# Nanobody edits against a streptococcal HeH/LEM domain

The starting design is a nanobody (VHH) that sits against the HeH/LEM domain from Streptococcus through CDR2, CDR3 and part of its framework. All structures and outcomes here are computed predictions, not measurements.

Target: MNKYRSTVDFTSRAEGVSCSEGQIVELDGAVANQINDKASEKFPDYAPFLELVERKKQTVADIKKALEEKGIDYPSKATKEELLALLVE

Starting binder: QWQLVESGGGLVQAGGSLRLSCTASGFTASEYTNAWYRQTAGNEREWVAFILRGGRTNYAKSVKGRFTISRDNAKNTVYLQMNSLKPEDTAVYYCATPNLNLDEPNNLHWGQGTPVTVSS

Here is the predicted structure of the unmutated complex.
């Protein structure tokens, strides 16, 4: 999950989120984007409601999962740096 | 009954200043986001400024640096200090309490408006 700062007091029941201004919340990027999209449509003068503070750090397991989803083979003994090089091509 | 009442509008020459007031009754203004909007004839209401419960403010680009929103919680009153007024600022000014709930219909409480005319 990423960390976001709420810019306003808001409620979004569909995502189960209720924030006070300045509150730090952890959300998946897709959930935060959905909230910000709804905010921009409904309350454009007050949007965005969530500002990214800290992106989730990638682990070796996360990088391997991403390579597998793209169908990219990798050595079982590859370093994190080697795995990242395969992913970013 | 919940009410917002604007006052302080009038006629002023370009370059002048006015202070608008918005007094809430039947509820506590500081428990909500407070905002000012304005409307010219034939147009939709235009957002001007807001002040959040925590006191953070923001402004439309056209008024930034000239207008200041503030709140006096003891008087249950929201202000708009308007400086360096231009003829383009001529409008009816409304205060409002927007409800920022993404799942419910917008339920803004509006005042009746206070007219401001800026002559050249």

Numbering is sequential along each chain, not by an antibody scheme. In CDR3, Leu100 and Leu102 lie against a largely aromatic target patch and pair with the backbone of target strand residue Thr11. CDR2 faces the target's acidic loop residues Asp9 and Glu21, while framework Tyr37 and Trp47 meet target helix residues Tyr46 and Asp45, respectively. Each mutant edits the baseline, the best binder so far.

## Arg56Ser and Leu100Pro

Binder Arg56 hydrogen-bonds to the target's Thr7 backbone, and Leu100 touches target Val8, Phe10, Phe43, Tyr46 and Phe49. The pair seems to diminish predicted affinity sharply, so the baseline stays. No reliable pose emerges. Proline lacks an amide hydrogen and may disrupt the backbone pairing, though Arg56Ser could contribute.

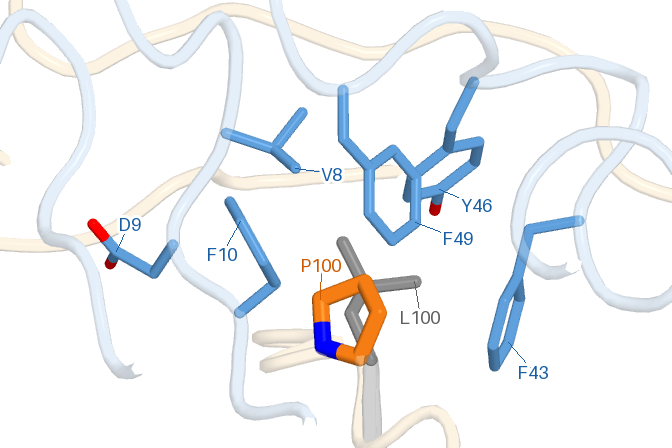
Leu100Pro, with the old side chain gray, the new one orange, and target residues including Phe10, Phe43 and Tyr46 blue. Each close-up shows one of several predicted models, with close polar atoms joined by dashes; the description keeps to bonds found in a majority of the models.

## Leu52Phe and Asp103Thr

Binder Leu52 rests on target Val8 and Glu21. In CDR3, Asp103 touches target Ser12 and hydrogen-bonds to the backbone of Arg13 and Ala14. Against the target, this mutant is predicted to perform worse than the baseline and is dropped. Its placement is uncertain. Aspartate may suit those helical backbone amides better, or phenylalanine may be too bulky.

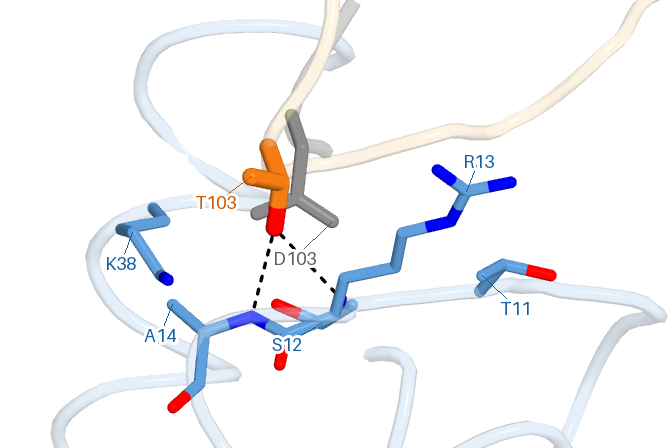
Asp103Thr beside target Ser12, Arg13 and Ala14.

## Leu52Glu and Pro98Leu

Binder Leu52 contacts target Val8 and Glu21, while CDR3's Pro98 leans on target Tyr46. As I read the prediction, the pair is a non-event for binding, and neither edit is kept. Leu98 now also reaches target Phe43, but Glu52 puts negative charge near target Asp9. Added packing and repulsion may cancel.

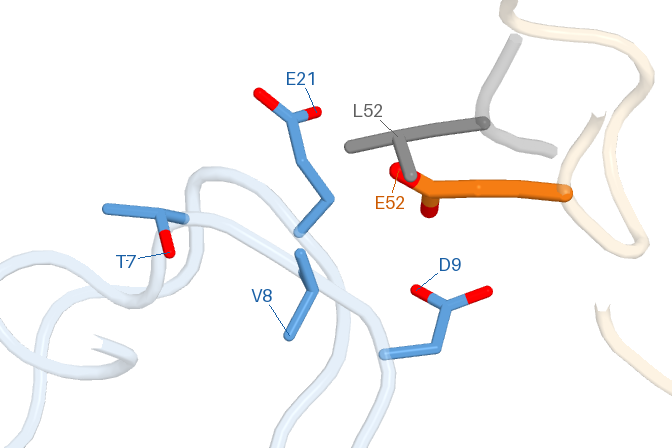
Leu52Glu near target Val8, Asp9 and Glu21.

## Asn101Leu and Leu102Gln

Binder Asn101 touches target Thr11 and bonds through its backbone to target Lys42. Leu102 nestles among target Ser12, Ile35, Lys38, Ala39, Phe43 and Phe49. What these edits do to modelled binding is weaken it greatly, and both are discarded. With no dependable pose, I can only suspect that polar glutamine suits this mostly hydrophobic pocket poorly.

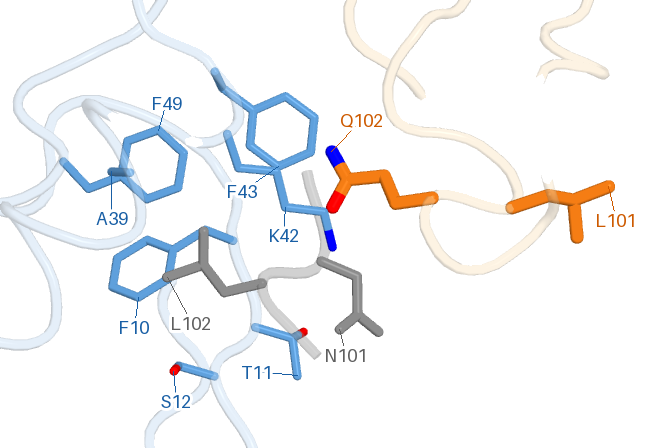
Asn101Leu and Leu102Gln, overlaid on the baseline pose, near target Thr11, Lys42 and Phe43.

## Leu100Tyr and Asn106Met

Binder Leu100 occupies the aromatic patch, and Asn106 touches target Phe43. The mutant shows far poorer predicted binding and is set aside. It cannot be placed with confidence. Tyrosine's rigid ring and hydroxyl may not fit where leucine does, though methionine's effect is not separated.

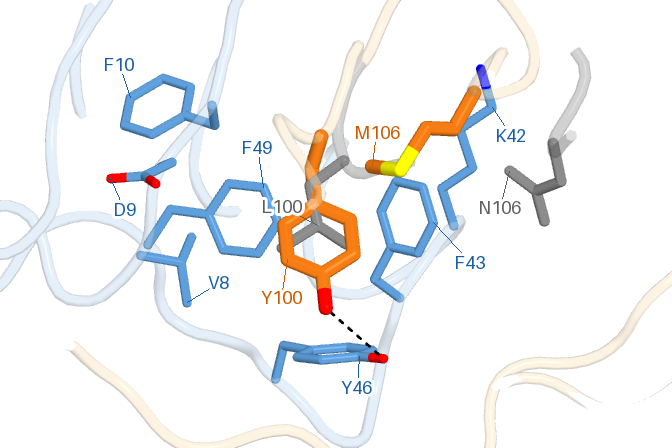
Leu100Tyr and Asn106Met with target Phe10, Phe43 and Tyr46.

## Asp103Phe and Pro105Gly

Binder Asp103 holds the target backbone at Arg13 and Ala14, while Pro105 only grazes target Lys42. What happens to computed binding is that it falls steeply, so the baseline holds. The pose is unresolved. Phenylalanine cannot make aspartate's hydrogen bonds, and glycine may loosen the loop.

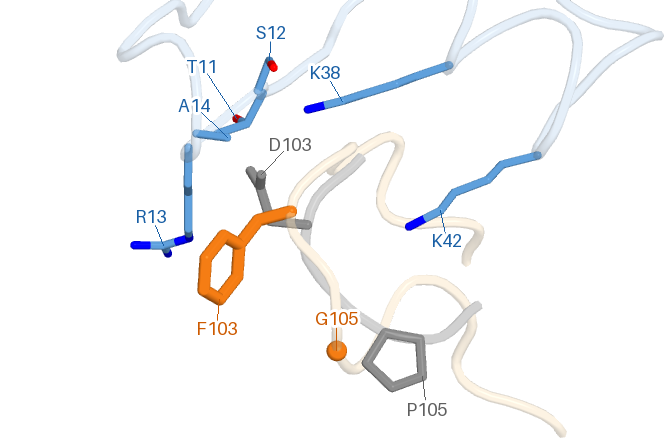
Asp103Phe and Pro105Gly near target Arg13, Ala14 and Lys42.

## Arg56Leu and Leu102Gln

Binder Arg56 bonds to the target's Thr7 backbone, and Leu102 sits between the target's strand and helix. The edits seem to diminish expected affinity severely and are not kept. Again there is no trustworthy pose. Glutamine's recurrence casts suspicion on position 102 without isolating it.

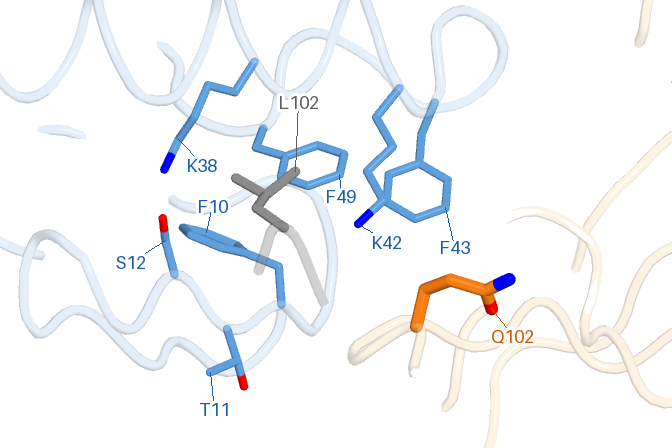
Leu102Gln, superimposed on the baseline pose, among target Lys38, Phe43 and Phe49.

## Gly54Arg

In CDR2, Gly54 makes a backbone hydrogen bond to target Glu21. Against the target, the mutant is predicted to perform far better, and it becomes the baseline. Arg54 keeps that bond and adds packing against Glu21, while binder Asn101 slips off target Thr11. A long, positive side chain probably complements this acidic loop where glycine offers little.

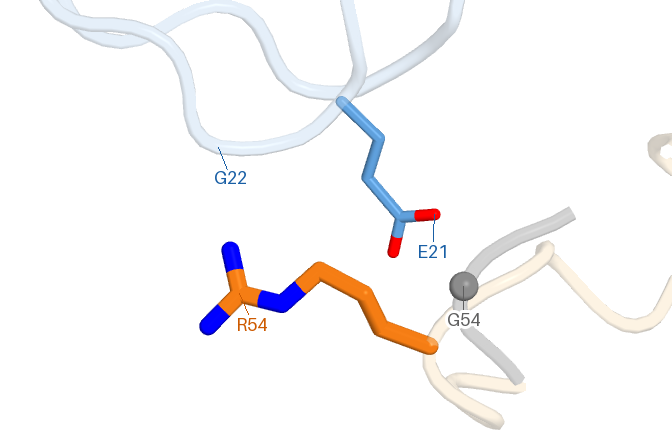
Gly54Arg beside target Glu21 and Gly22.

## Arg53Pro and Pro105Glu

Binder Arg53 forms a salt bridge with target Asp9 and a backbone hydrogen bond to target Glu21. Pro105 brushes target Lys42. The way I see it, the pair is a loss for predicted binding, so the baseline stands. Both new residues make only glancing contact, and binder Arg54 loses its backbone bond, although Arg56 gains a salt bridge to target Glu21. Proline may distort CDR2.

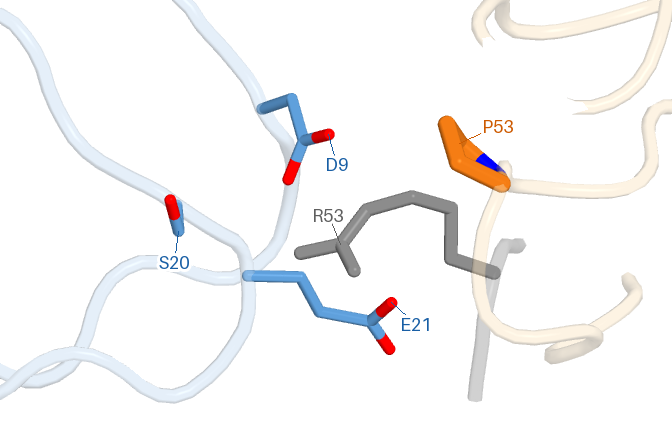
Arg53Pro near target Asp9, Ser20 and Glu21.

## Arg53Lys

Binder Arg53, which engages target Asp9 and Glu21, now changes alone. What the edit does to modelled binding is leave it about as is, and arginine stays. Lys53 touches Asp9 without a salt bridge, while binder Arg54 trades its backbone bond for a salt bridge to Glu21, perhaps compensating.

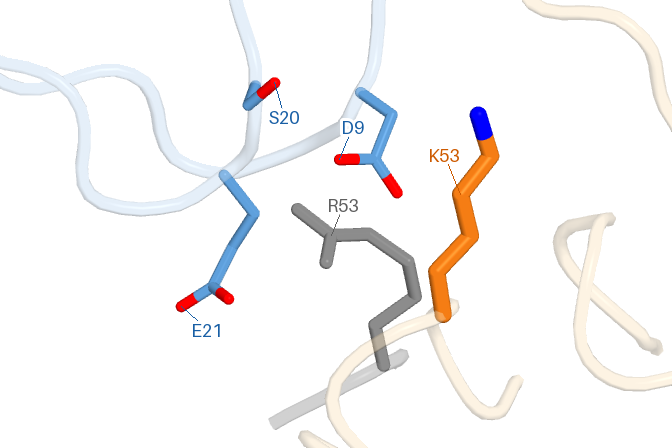
Arg53Lys with target Asp9, Ser20 and Glu21.

## Arg54His and Leu102Asp

Binder Arg54 lies against target Glu21, and Leu102 against target Ala39, Phe43 and Phe49, among others. This mutant shows much poorer computed binding and is dropped. No convincing pose results. Burying a carboxylate is probably costly, and histidine may also forfeit arginine's benefit.

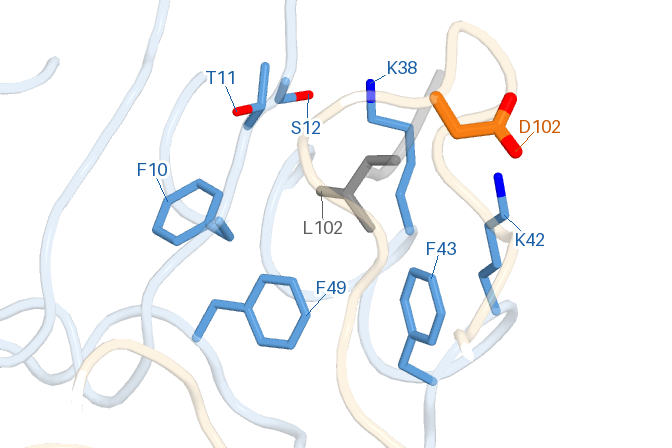
Leu102Asp, laid onto the baseline pose, among target Lys38, Phe43 and Phe49.

## Pro98Ile and Leu100Gly

Binder Pro98 touches target Tyr46, beside the patch that Leu100 fills. With these edits, predicted binding goes down heavily, and neither is retained. Gly100 preserves the backbone bond to target Thr11 but loses all of leucine's packing, while Ile98 adds contact with target Phe43. Backbone pairing apparently cannot make up for an emptied patch.

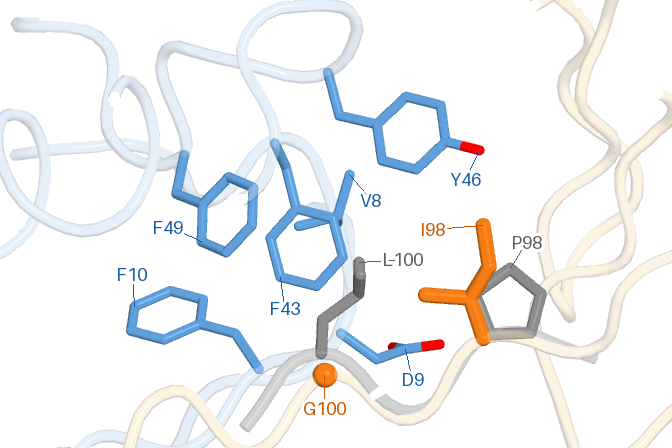
Pro98Ile and Leu100Gly facing target Phe10, Phe43, Tyr46 and Phe49.

## Pro98Leu and Glu104Lys

Binder Pro98 rests on target Tyr46. Glu104 has a salt bridge to target Arg13 and a backbone bond to target Lys42. Together the edits seem to enhance predicted affinity, and both enter the baseline.

Leu98 still touches Tyr46, and Lys104 keeps the backbone bond but now faces Arg13 with a like charge, so local contacts do not explain the gain. Shifts in CDR2 may help: Arg53 adds hydrogen bonds to target Asp9 and Ser20, and Arg54 forms a salt bridge to target Glu21, though both lose their backbone bonds to Glu21.

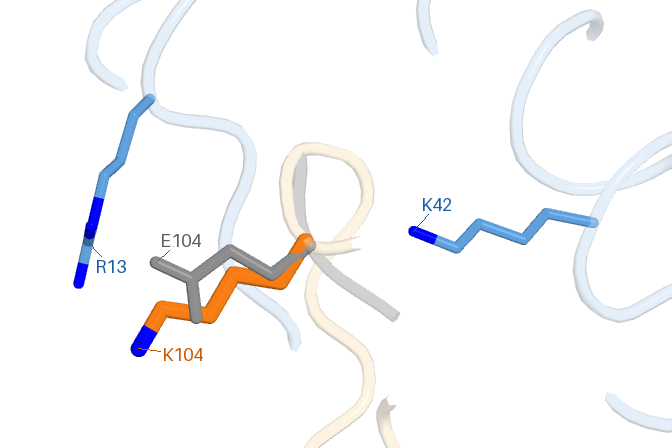
Glu104Lys near target Arg13 and Lys42.

## Leu98Val and Leu108Tyr

Binder Leu98 contacts target Tyr46, whereas Leu108, late in CDR3, has no consistent partner. Against the target, this mutant is modelled to outperform the baseline and replaces it. Val98 retains its contact, Tyr108 meets target Phe43, and binder Asp103 gains a salt bridge to target Lys38. Added aromatic packing is a plausible cause, but either edit could contribute.

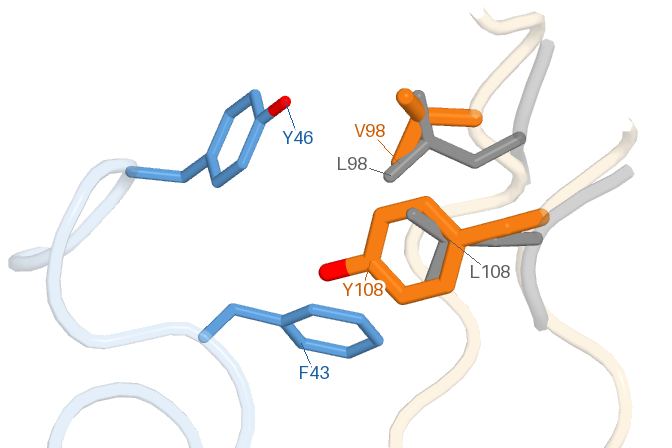
Leu98Val and Leu108Tyr beside target Phe43 and Tyr46.

## Phe50Leu and Leu100Val

CDR2's Phe50 presses on target Tyr46, and binder Leu100 spans target Val8 and the aromatic patch. I read the pair as a large loss for predicted binding, and the baseline is unchanged. Leu50 still touches Tyr46. Val100 keeps the aromatic contacts but misses Val8, and binder Leu102 loses target Ile35. The smaller side chains probably fill this surface less snugly.

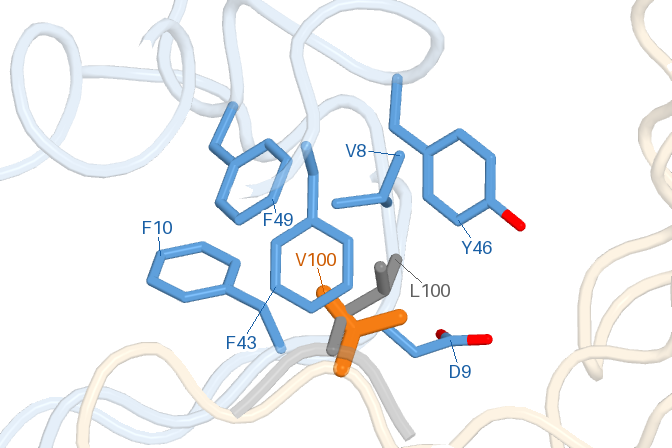
Leu100Val among target Val8, Phe10, Phe43 and Tyr46.

## Arg53Leu and Lys104Arg

Binder Arg53 bonds to target Asp9 and Ser20, while Lys104 sits near target Arg13 and bonds to target Lys42. These edits leave computed binding essentially as it is and are not adopted. Arg104 behaves like lysine. Leu53 loses the salt bridge and the Ser20 bond but keeps its packing and backbone bond with Asp9, suggesting that charge is dispensable here.

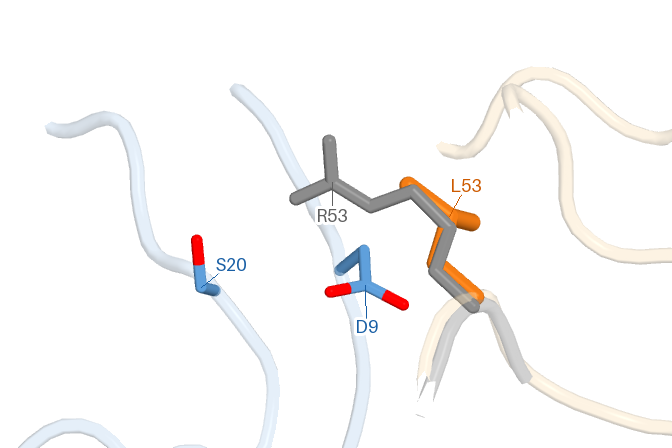
Arg53Leu beside target Asp9 and Ser20.

## Gly54Arg, Pro98Val, Glu104Lys and Leu108Tyr together

The best design carries these four edits. Its predicted binding is far better than the start's, and its interface is modelled with confidence.

Final binder: QWQLVESGGGLVQAGGSLRLSCTASGFTASEYTNAWYRQTAGNEREWVAFILRRGRTNYAKSVKGRFTISRDNAKNTVYLQMNSLKPEDTAVYYCATVNLNLDKPNNYHWGQGTPVTVSS

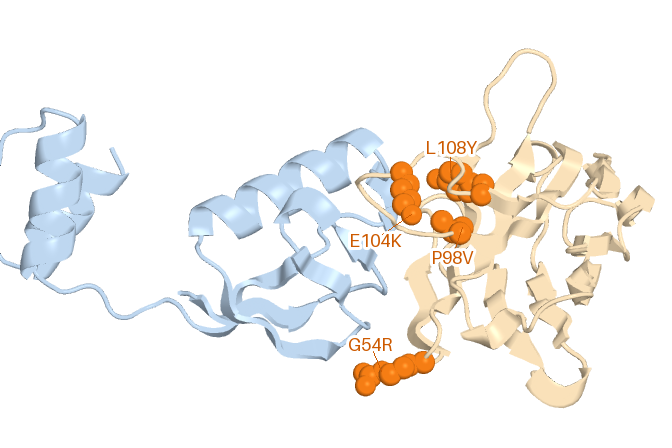
The whole final complex, with the target pale blue, the binder pale orange and side chains that differ from the start as orange spheres.

## What this target wants

The predictions favor a CDR3 that pairs with the target's Thr11 backbone and sets leucines 100 and 102 into the hydrophobic surface around target Phe43 and Phe49. They also favor binder Asp103 against the helix backbone, and nonpolar or aromatic side chains at binder positions 50, 98 and 108 around target Phe43 and Tyr46. In CDR2, arginine at 54 beside target Glu21 is the only gain traced to a single edit. Binder position 53 tolerates lysine or leucine, and 104 accepts lysine or arginine.

The predictions argue against shrinking or enlarging binder Leu100, putting polar or charged groups at 102, replacing Asp103, or introducing proline at 53 or 100. Each of these cautions rests on paired edits, so the blame on any one position is inferred.